User: The target is a bacterial Sel1 repeat family protein, with this sequence: MKRQELPDYKEKQRILHLDRTDPAALSALGDRYLAAGRIADAVECFGRGNDADRLRAILARAEEEGDVQFFLQAVKALGREATGEEWNRLGEQALRRGRLTFARHAFEKSGNAEGLRLVHEAVRAIADGGGVS
The starting minibinder is: SEEERAEFREAVARLADEARSLIERVRSVFREAKEQGGIDPADLIGRLFSDDEKILLRDHVAEALQLARRARRRRRRR

Co-folded model of the target and the binder:
């Protein structure tokens, strides 16, 4: 049995929005996108199919990596907003990984003044030409 | 100088790594705009992106422009 290639963009939009694609098929398509490393497309599939378990797995992965963008896509697909505690953890993980633009925004959303100072210090260290990456 | 070019390349790599998820999201919107025939991608971003996503896009674009300005400043003399 030949494995089917991923749909092109036009076909994806039809499957997601025009056809009455059953949720299990949407989850299977989402899994294929995940295997291809196309996480944003996977989140769309899981959201349309209401696959909360897979969305929560992506949410946890994004939080651990400090990836604010993927976190926001997953939490929106779950039908809710990020909590202040989630924003704070995103900021901490983003800062640890050197994702300073993500960290700054996350700490602004959580209200963590100490986190914002740490981001500022890291930005200054880079601007001063520090020999540490 | 070679040292300056290496620092620039590293800065670009860090920004690209951080922005990868955002770039993927923007690319998805551009594809959707093309498929809907004549929809301005900026309008679609305005409708589809949350306020947080718009701020992140703005901030990453601003950082990219700063890097571009640094690359253009060739301090041959001063």
């Amino acid at each position: 049995m030949k494995r089917q290639e991923l749909p092109d963009y036009k076909e994806k939009q039809r499957i997601l929005h025009l056809d009455r694609t059953d949720p299990a098929a949407l989850s299977a398509l989402g899994d294929r996108y995940l295997a291809a490393g196309r996480i944003a497309d996977a989140v769309e599939c899981f959201g349309r199919g209401n696959d909360a378990d897979r969305l929560r797995a992506i949410l946890a992965r994004a939080e651990e990596e400090g990836d604010v963008q993927f976190f926001l896509q997953a939490v929106k697909a779950l039908g809710r907003e990020a909590t202040g505690e989630e924003w704070n953890r995103l900021g901490e993980q983003a800062l640890r990984r050197g994702r300073l633009t993500f960290a700054r925004h996350a700490f602004e959303k959580s209200g963590n003044a100490e986190g914002l100072r740490l981001v500022h210090e890291a930005v200054r260290a880079i601007a001063d030409g520090g020999g540490v990456s | 100088s070679e040292e300056e070019r290496a620092e620039f390349r590293e800065a670009v790599a860090r920004l690209a790594d951080e922005a990868r998820s955002l770039i993927e999201r923007v690319r998805s919107v551009f594809r959707e705009a093309k498929e809907q025939g004549g929809i301005d991608p900026a309008d679609l971003i305005g409708r589809l992106f949350s306020d947080d996503e718009k701020i992140l896009l703005r901030d990453h674009v601003a950082e990219a422009l700063q890097l571009a300005r640094r690359a253009r400043r060739r301090r041959r003399r001063r």

Expert: All structures and binding changes here are computed predictions, and no measurement confirms them.

User: D52, in binder helix 3, rests against target W87, hydrogen-bonds to H105 and forms a salt bridge with K109. Is the D52W design predicted to bind more strongly or more weakly than the parent sequence?

Expert: Much more weakly, with no reliable placement on the target. Tryptophan gives up the charge that pairs with K109 and probably crowds a site suited to a small side chain.

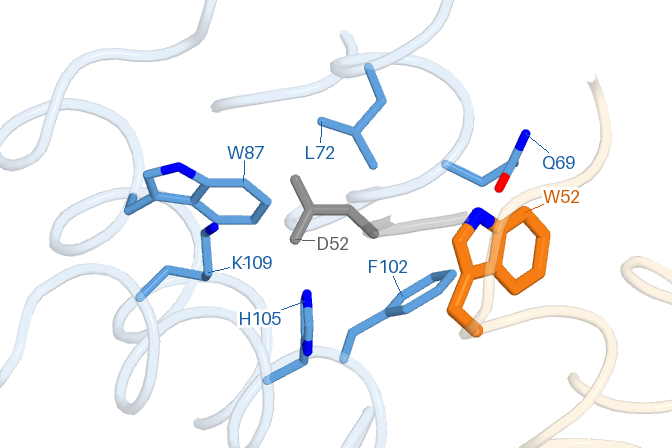
D52W overlaid on the parent's pose near target W87, H105 and K109, with the old side chain gray, the new one orange and target residues blue. Here and below, any dashes link polar atoms that lie close in one sampled model; the description keeps to bonds found in a majority of the models.

User: In binder helix 1, R25 lies against target Q73, near the like charge of K76, while R27 has no lasting contact. Are R25L and R27D together a predicted help, a hindrance or neither?

Expert: A large hindrance in the prediction, which finds no convincing bound arrangement. Leucine may suit polar Q73 poorly, or aspartate may destabilize the helix, but the effects can't be separated.

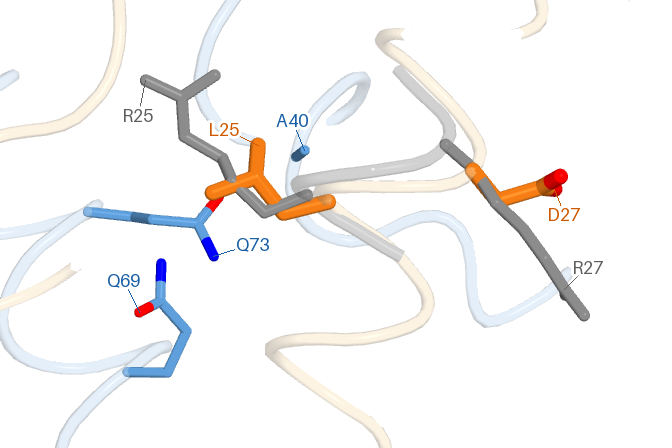
R25L and R27D, with target A40, Q69 and Q73.

User: Binder E24 in helix 1 grazes target G37, I39, A40 and F70, and binder E53 in helix 3 hydrogen-bonds to target Q69. Will E24D with E53I let the modelled binder engage more strongly?

Expert: No, far less strongly by prediction, and its position becomes uncertain. Isoleucine cannot supply the hydrogen bond to Q69, a plausible cause, although this pair doesn't isolate it.

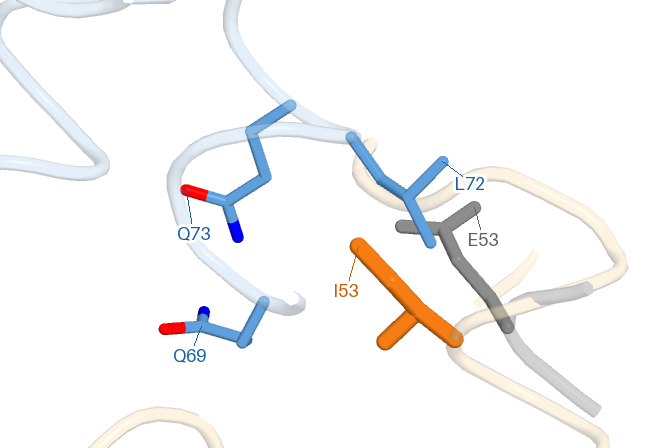
E53I beside target Q69, L72 and Q73.

User: What is your estimate for R25G with Q36E? Binder R25 touches target Q73, and Q36, further along helix 1, has no regular partner.

Expert: The pair weakens binding, by this estimate. G25 loses touch with the target, E36 only brushes target Y9, and binder E53 gains a salt bridge to target K76. Glycine removes the Q73 contact and tends to loosen helices, which may outweigh that gain.

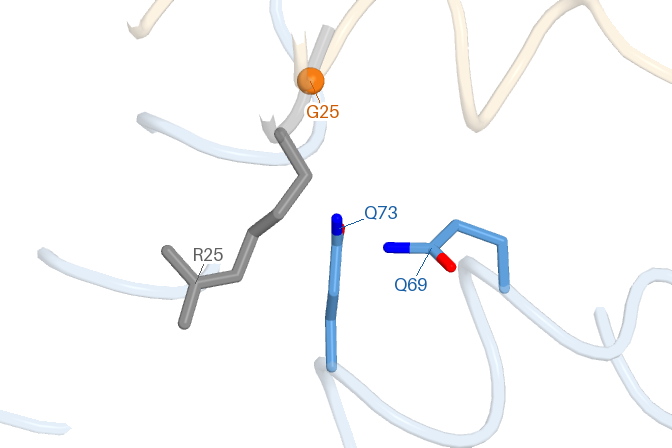
R25G near target Q69 and Q73.

User: The backbone of L48, in binder helix 2, hydrogen-bonds to target K76, and binder D52 meets target W87, H105 and K109. Is the design with L48Y and D52E expected to be stronger or weaker?

Expert: Far weaker, as predicted. Y48 makes no persistent contact. E52 keeps a hydrogen bond to H105 and touches target L72, but loses W87 and the K109 salt bridge, while binder S28 gains a hydrogen bond to target D41. The charge at 52 is unchanged, so length may matter there, though L48Y could share the blame.

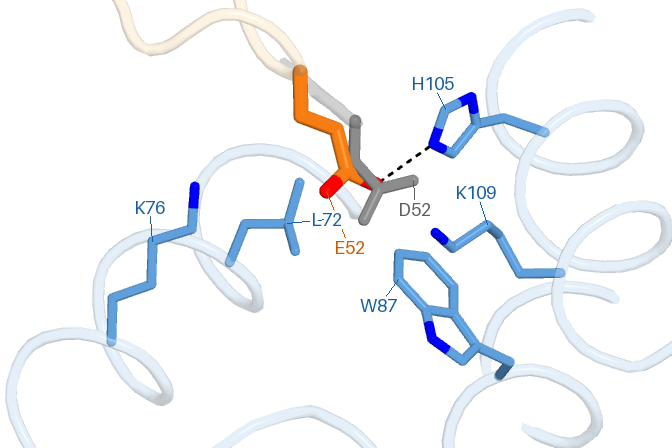
D52E among target L72, W87, H105 and K109.

User: Binder L22 in helix 1 leans on target Q69, and binder L56 in helix 3 nestles against target V68, F102 and H105. What is the predicted verdict on L22N with L56H?

Expert: A major hindrance to predicted binding, leaving no trustworthy complex. Both leucines become more polar, and histidine probably fits the greasy V68 and F102 patch badly. Either mutation could be responsible.

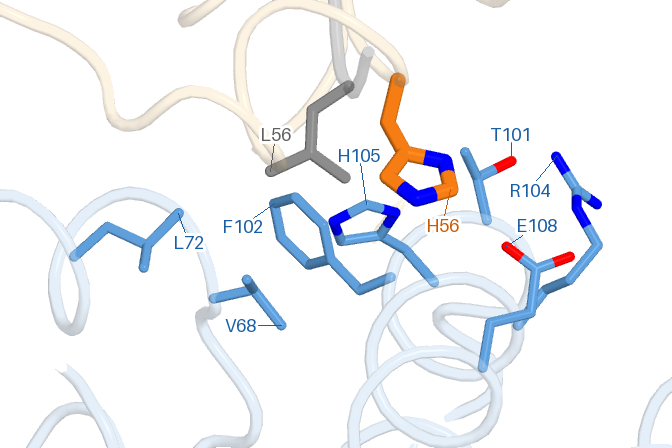
L56H overlaid on the parent's pose, near target V68, F102 and H105.

User: E18, in binder helix 1, lies along target R99 and hydrogen-bonds to the backbone of T101 and F102. Will E18S strengthen the modelled interaction?

Expert: No, the modelled binding is weaker. S18 merely skims target R97 and R99, and other contacts shift: binder I55 gains target F102, while binder D52 no longer sits snugly against target H105 and K109. Serine is probably too short to reach the backbone that glutamate holds.

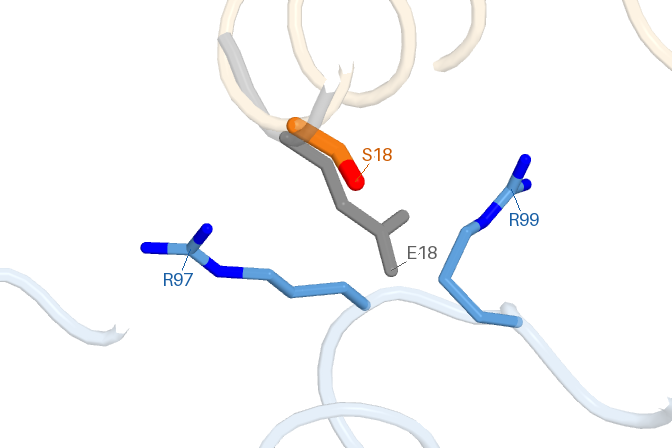
E18S near target R97 and R99, with the old binder overlaid on the new pose.

User: D59, in binder helix 3, forms a salt bridge with target R104. Would you estimate that D59Y strengthens, weakens or preserves binding?

Expert: It weakens binding sharply, by this estimate, and no dependable binding mode emerges. Tyrosine removes the charge pair, and its large ring may be hard to accommodate beside R104.

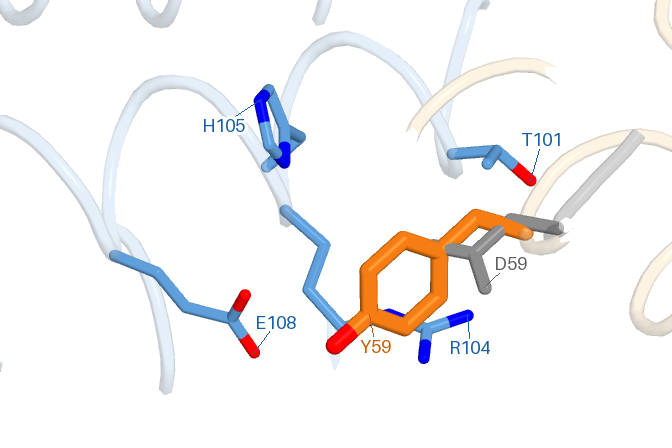
D59Y with target T101, R104, H105 and E108.

User: Back at binder E18, which holds the target backbone at T101 and F102, is E18V predicted to be stronger or weaker than the parent sequence?

Expert: Much weaker in the prediction, without a credible docked structure. Valine is short and nonpolar, so its side chain cannot make those hydrogen bonds, which likely explains the loss.

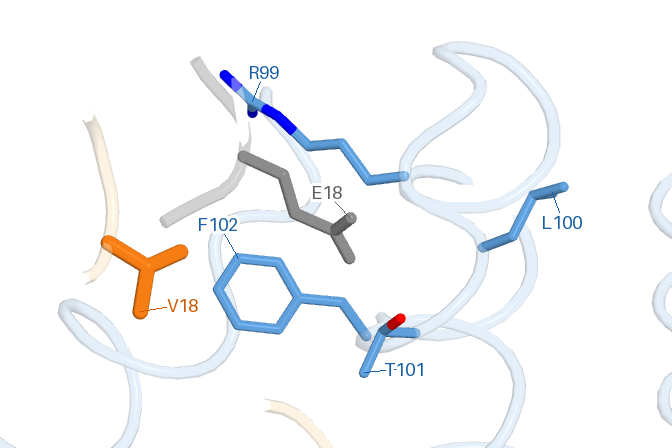
E18V overlaid on the parent's pose, by target R99, T101 and F102.

User: E32, in binder helix 1, rests on target Y9. Is E32T a help, a hindrance or neither for predicted binding?

Expert: Neither, really: predicted binding is about the same. T32 just grazes target Q13, and the salt bridge from binder D59 to target R104 also disappears. Neither that bridge nor the Y9 contact seems essential, which points toward bulk as the trouble with D59Y. The parent sequence keeps E32.

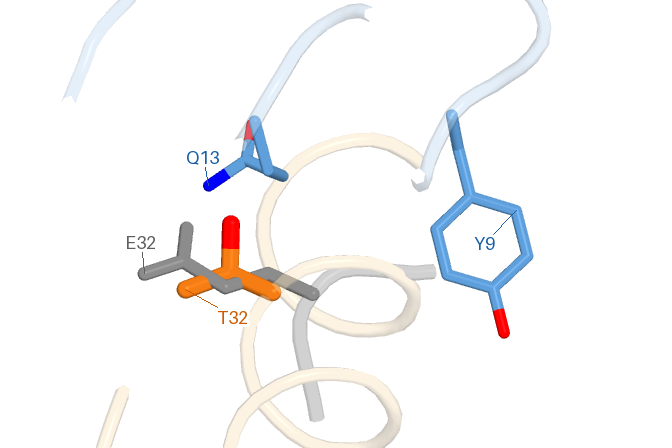
E32T near target Y9 and Q13.

User: Will E18P, replacing the binder glutamate that contacts target R99, T101 and F102, give tighter modelled binding?

Expert: No, modelled binding is far weaker, and the binder has no well-defined place on the target. Proline may kink helix 1, and like serine and valine it lacks glutamate's reach and charge, apparently the common problem.

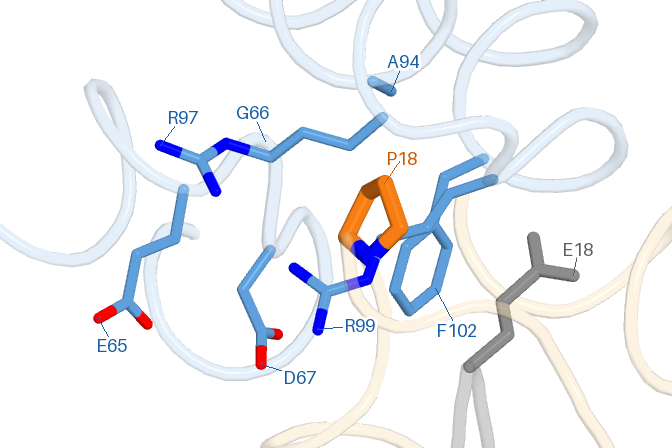
E18P overlaid on the parent's pose, near target D67, R99 and F102.

User: Binder R14 in helix 1 lightly brushes target I126, and binder L56 meets target V68, F102 and H105. What is your estimate for R14L with L56M?

Expert: They weaken binding, by this estimate. L14 has no consistent partner, M56 keeps leucine's neighbors, and binder L48 loses its backbone bond to target K76. These contacts don't clearly explain the decline or assign it to either mutation.

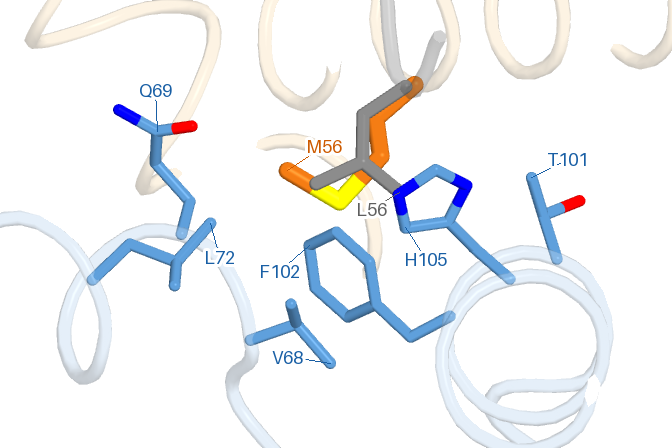
L56M against target V68, F102 and H105.

User: H60, in binder helix 3, sits against target T101 and F102. Is the H60I design a stronger or weaker binder in the prediction?

Expert: Stronger, as predicted, so H60I joins the parent sequence. I60 touches T101 but no longer F102. A nonpolar side chain may fit the methyl group of T101 better, though the contacts alone don't account for the gain.

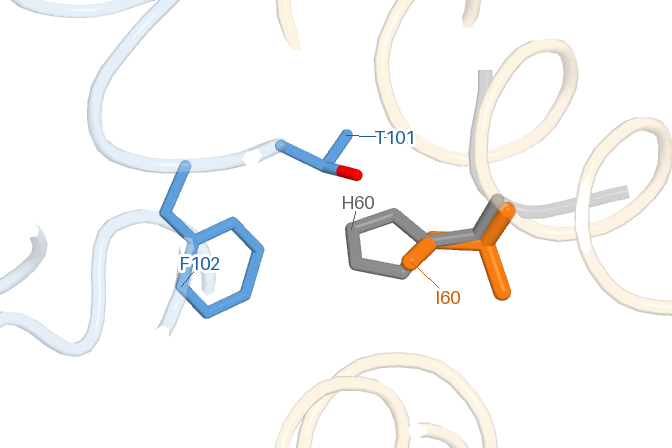
H60I beside target T101 and F102.

User: In this parent sequence, binder E24 lies against target R38 and hydrogen-bonds to the backbone of I39 and A40. Binder E10, early in helix 1, has no stable contact. What is the predicted verdict on E10D with E24D?

Expert: A help to predicted binding, and both are carried forward. D10 still has no partner. D24 keeps glutamate's contacts and also nestles against target I39 and F70, while binder L48 loses its bond to target K76. The shorter acid may fit more closely, though E10D could contribute. This also suggests that E53I drove the earlier loss when paired with E24D.

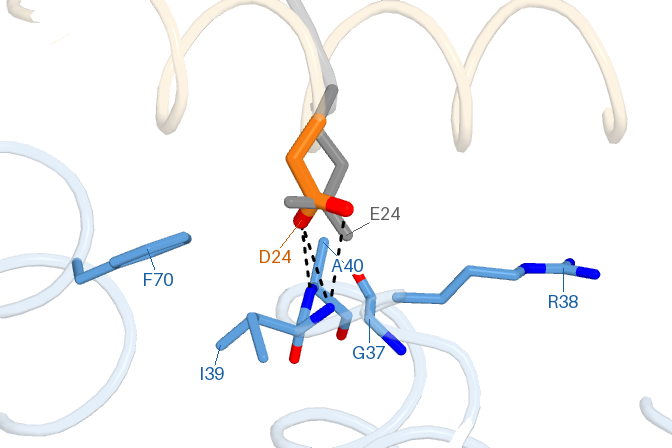
E24D among target R38, I39, A40 and F70.

User: Binder D24 now holds the target backbone at I39 and A40, and binder R25 touches target Q73. Will D24N with R25T let the modelled binder engage more strongly?

Expert: No, far less strongly by prediction, with no reliable bound position. Asparagine removes a charge suited to backbone NH groups, and threonine may fall short of Q73. Either could matter.

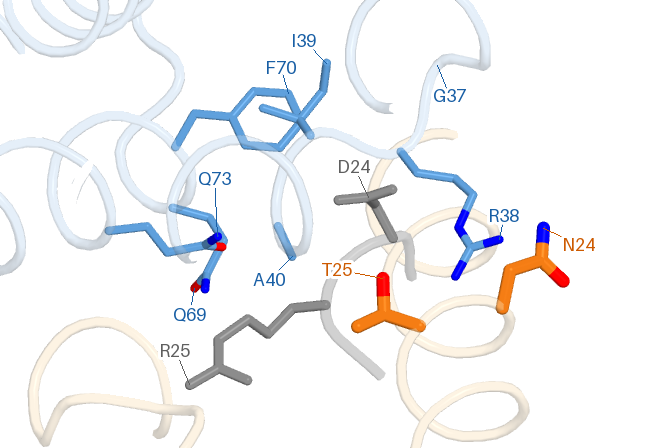
D24N and R25T overlaid on the parent's pose, near target I39, A40 and Q73.

User: Binder Q36 now hydrogen-bonds to target Y9, and binder R25 still meets target Q73. What is your estimate for R25T with Q36R?

Expert: They weaken binding greatly, by this estimate, and the complex is poorly defined. Arginine may disrupt the Y9 contact. Every design replacing R25 so far fares worse, hinting that its long side chain matters, but each carries another mutation.

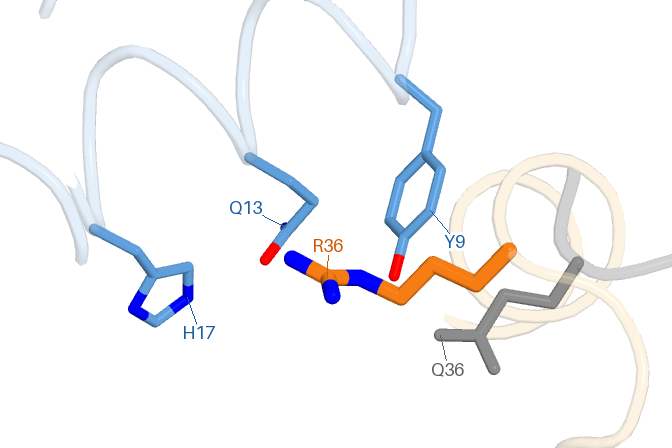
Q36R overlaid on the parent's pose, near target Y9, Q13 and H17.

User: Binder D24 bonds to the target backbone at I39 and A40, and binder E32 rests on target Y9. Is the design with D24N and E32D predicted to be stronger or weaker?

Expert: Much weaker in the prediction. N24 loses its hold on the target, and D32 only skims target K12. Binder Q36 loses its hydrogen bond to Y9, although binder E18 gains one to target T101. Since position 32 tolerated threonine earlier, the lost charge at 24 is the likelier cause.

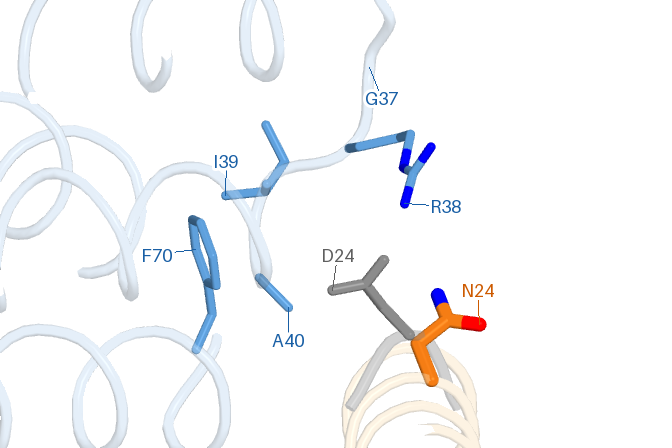
D24N near target R38, I39, A40 and F70.

User: Which design is best overall?

Expert: The one carrying E10D, E24D and H60I, which has a confidently modelled interface and is predicted to bind far better than the start: SEEERAEFRDAVARLADEARSLIDRVRSVFREAKEQGGIDPADLIGRLFSDDEKILLRDIVAEALQLARRARRRRRRR

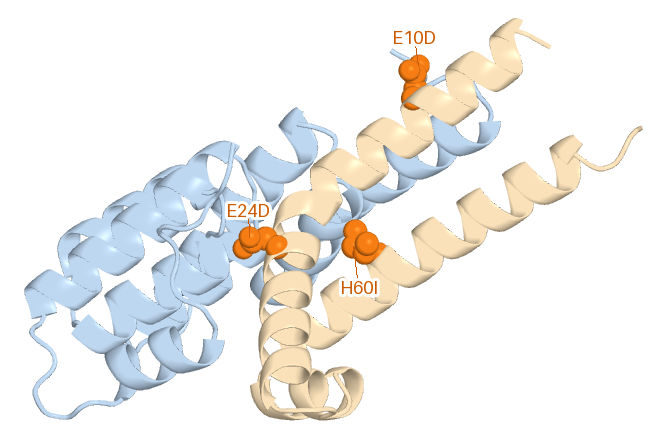
The final complex, with the target pale blue, the binder pale orange and side chains that differ from the start as orange spheres.

User: What does this target want from a binder?

Expert: The predictions favor acids that meet the target's backbone from helix 1: E18 at L100, T101 and F102, and D24 at I39 and A40. On helix 3, they favor compact, acidic D52 by target W87, H105 and K109, and isoleucine at 60 against target T101.

Paired mutations suggest, less firmly, keeping binder L56 against target V68 and F102, L22 and E53 against target Q69, and R25 against target Q73. Binder position 32 accepts threonine. The predictions argue against short, uncharged residues at 18, bulky aromatics at 52 or 59, and probably a neutral amide at 24.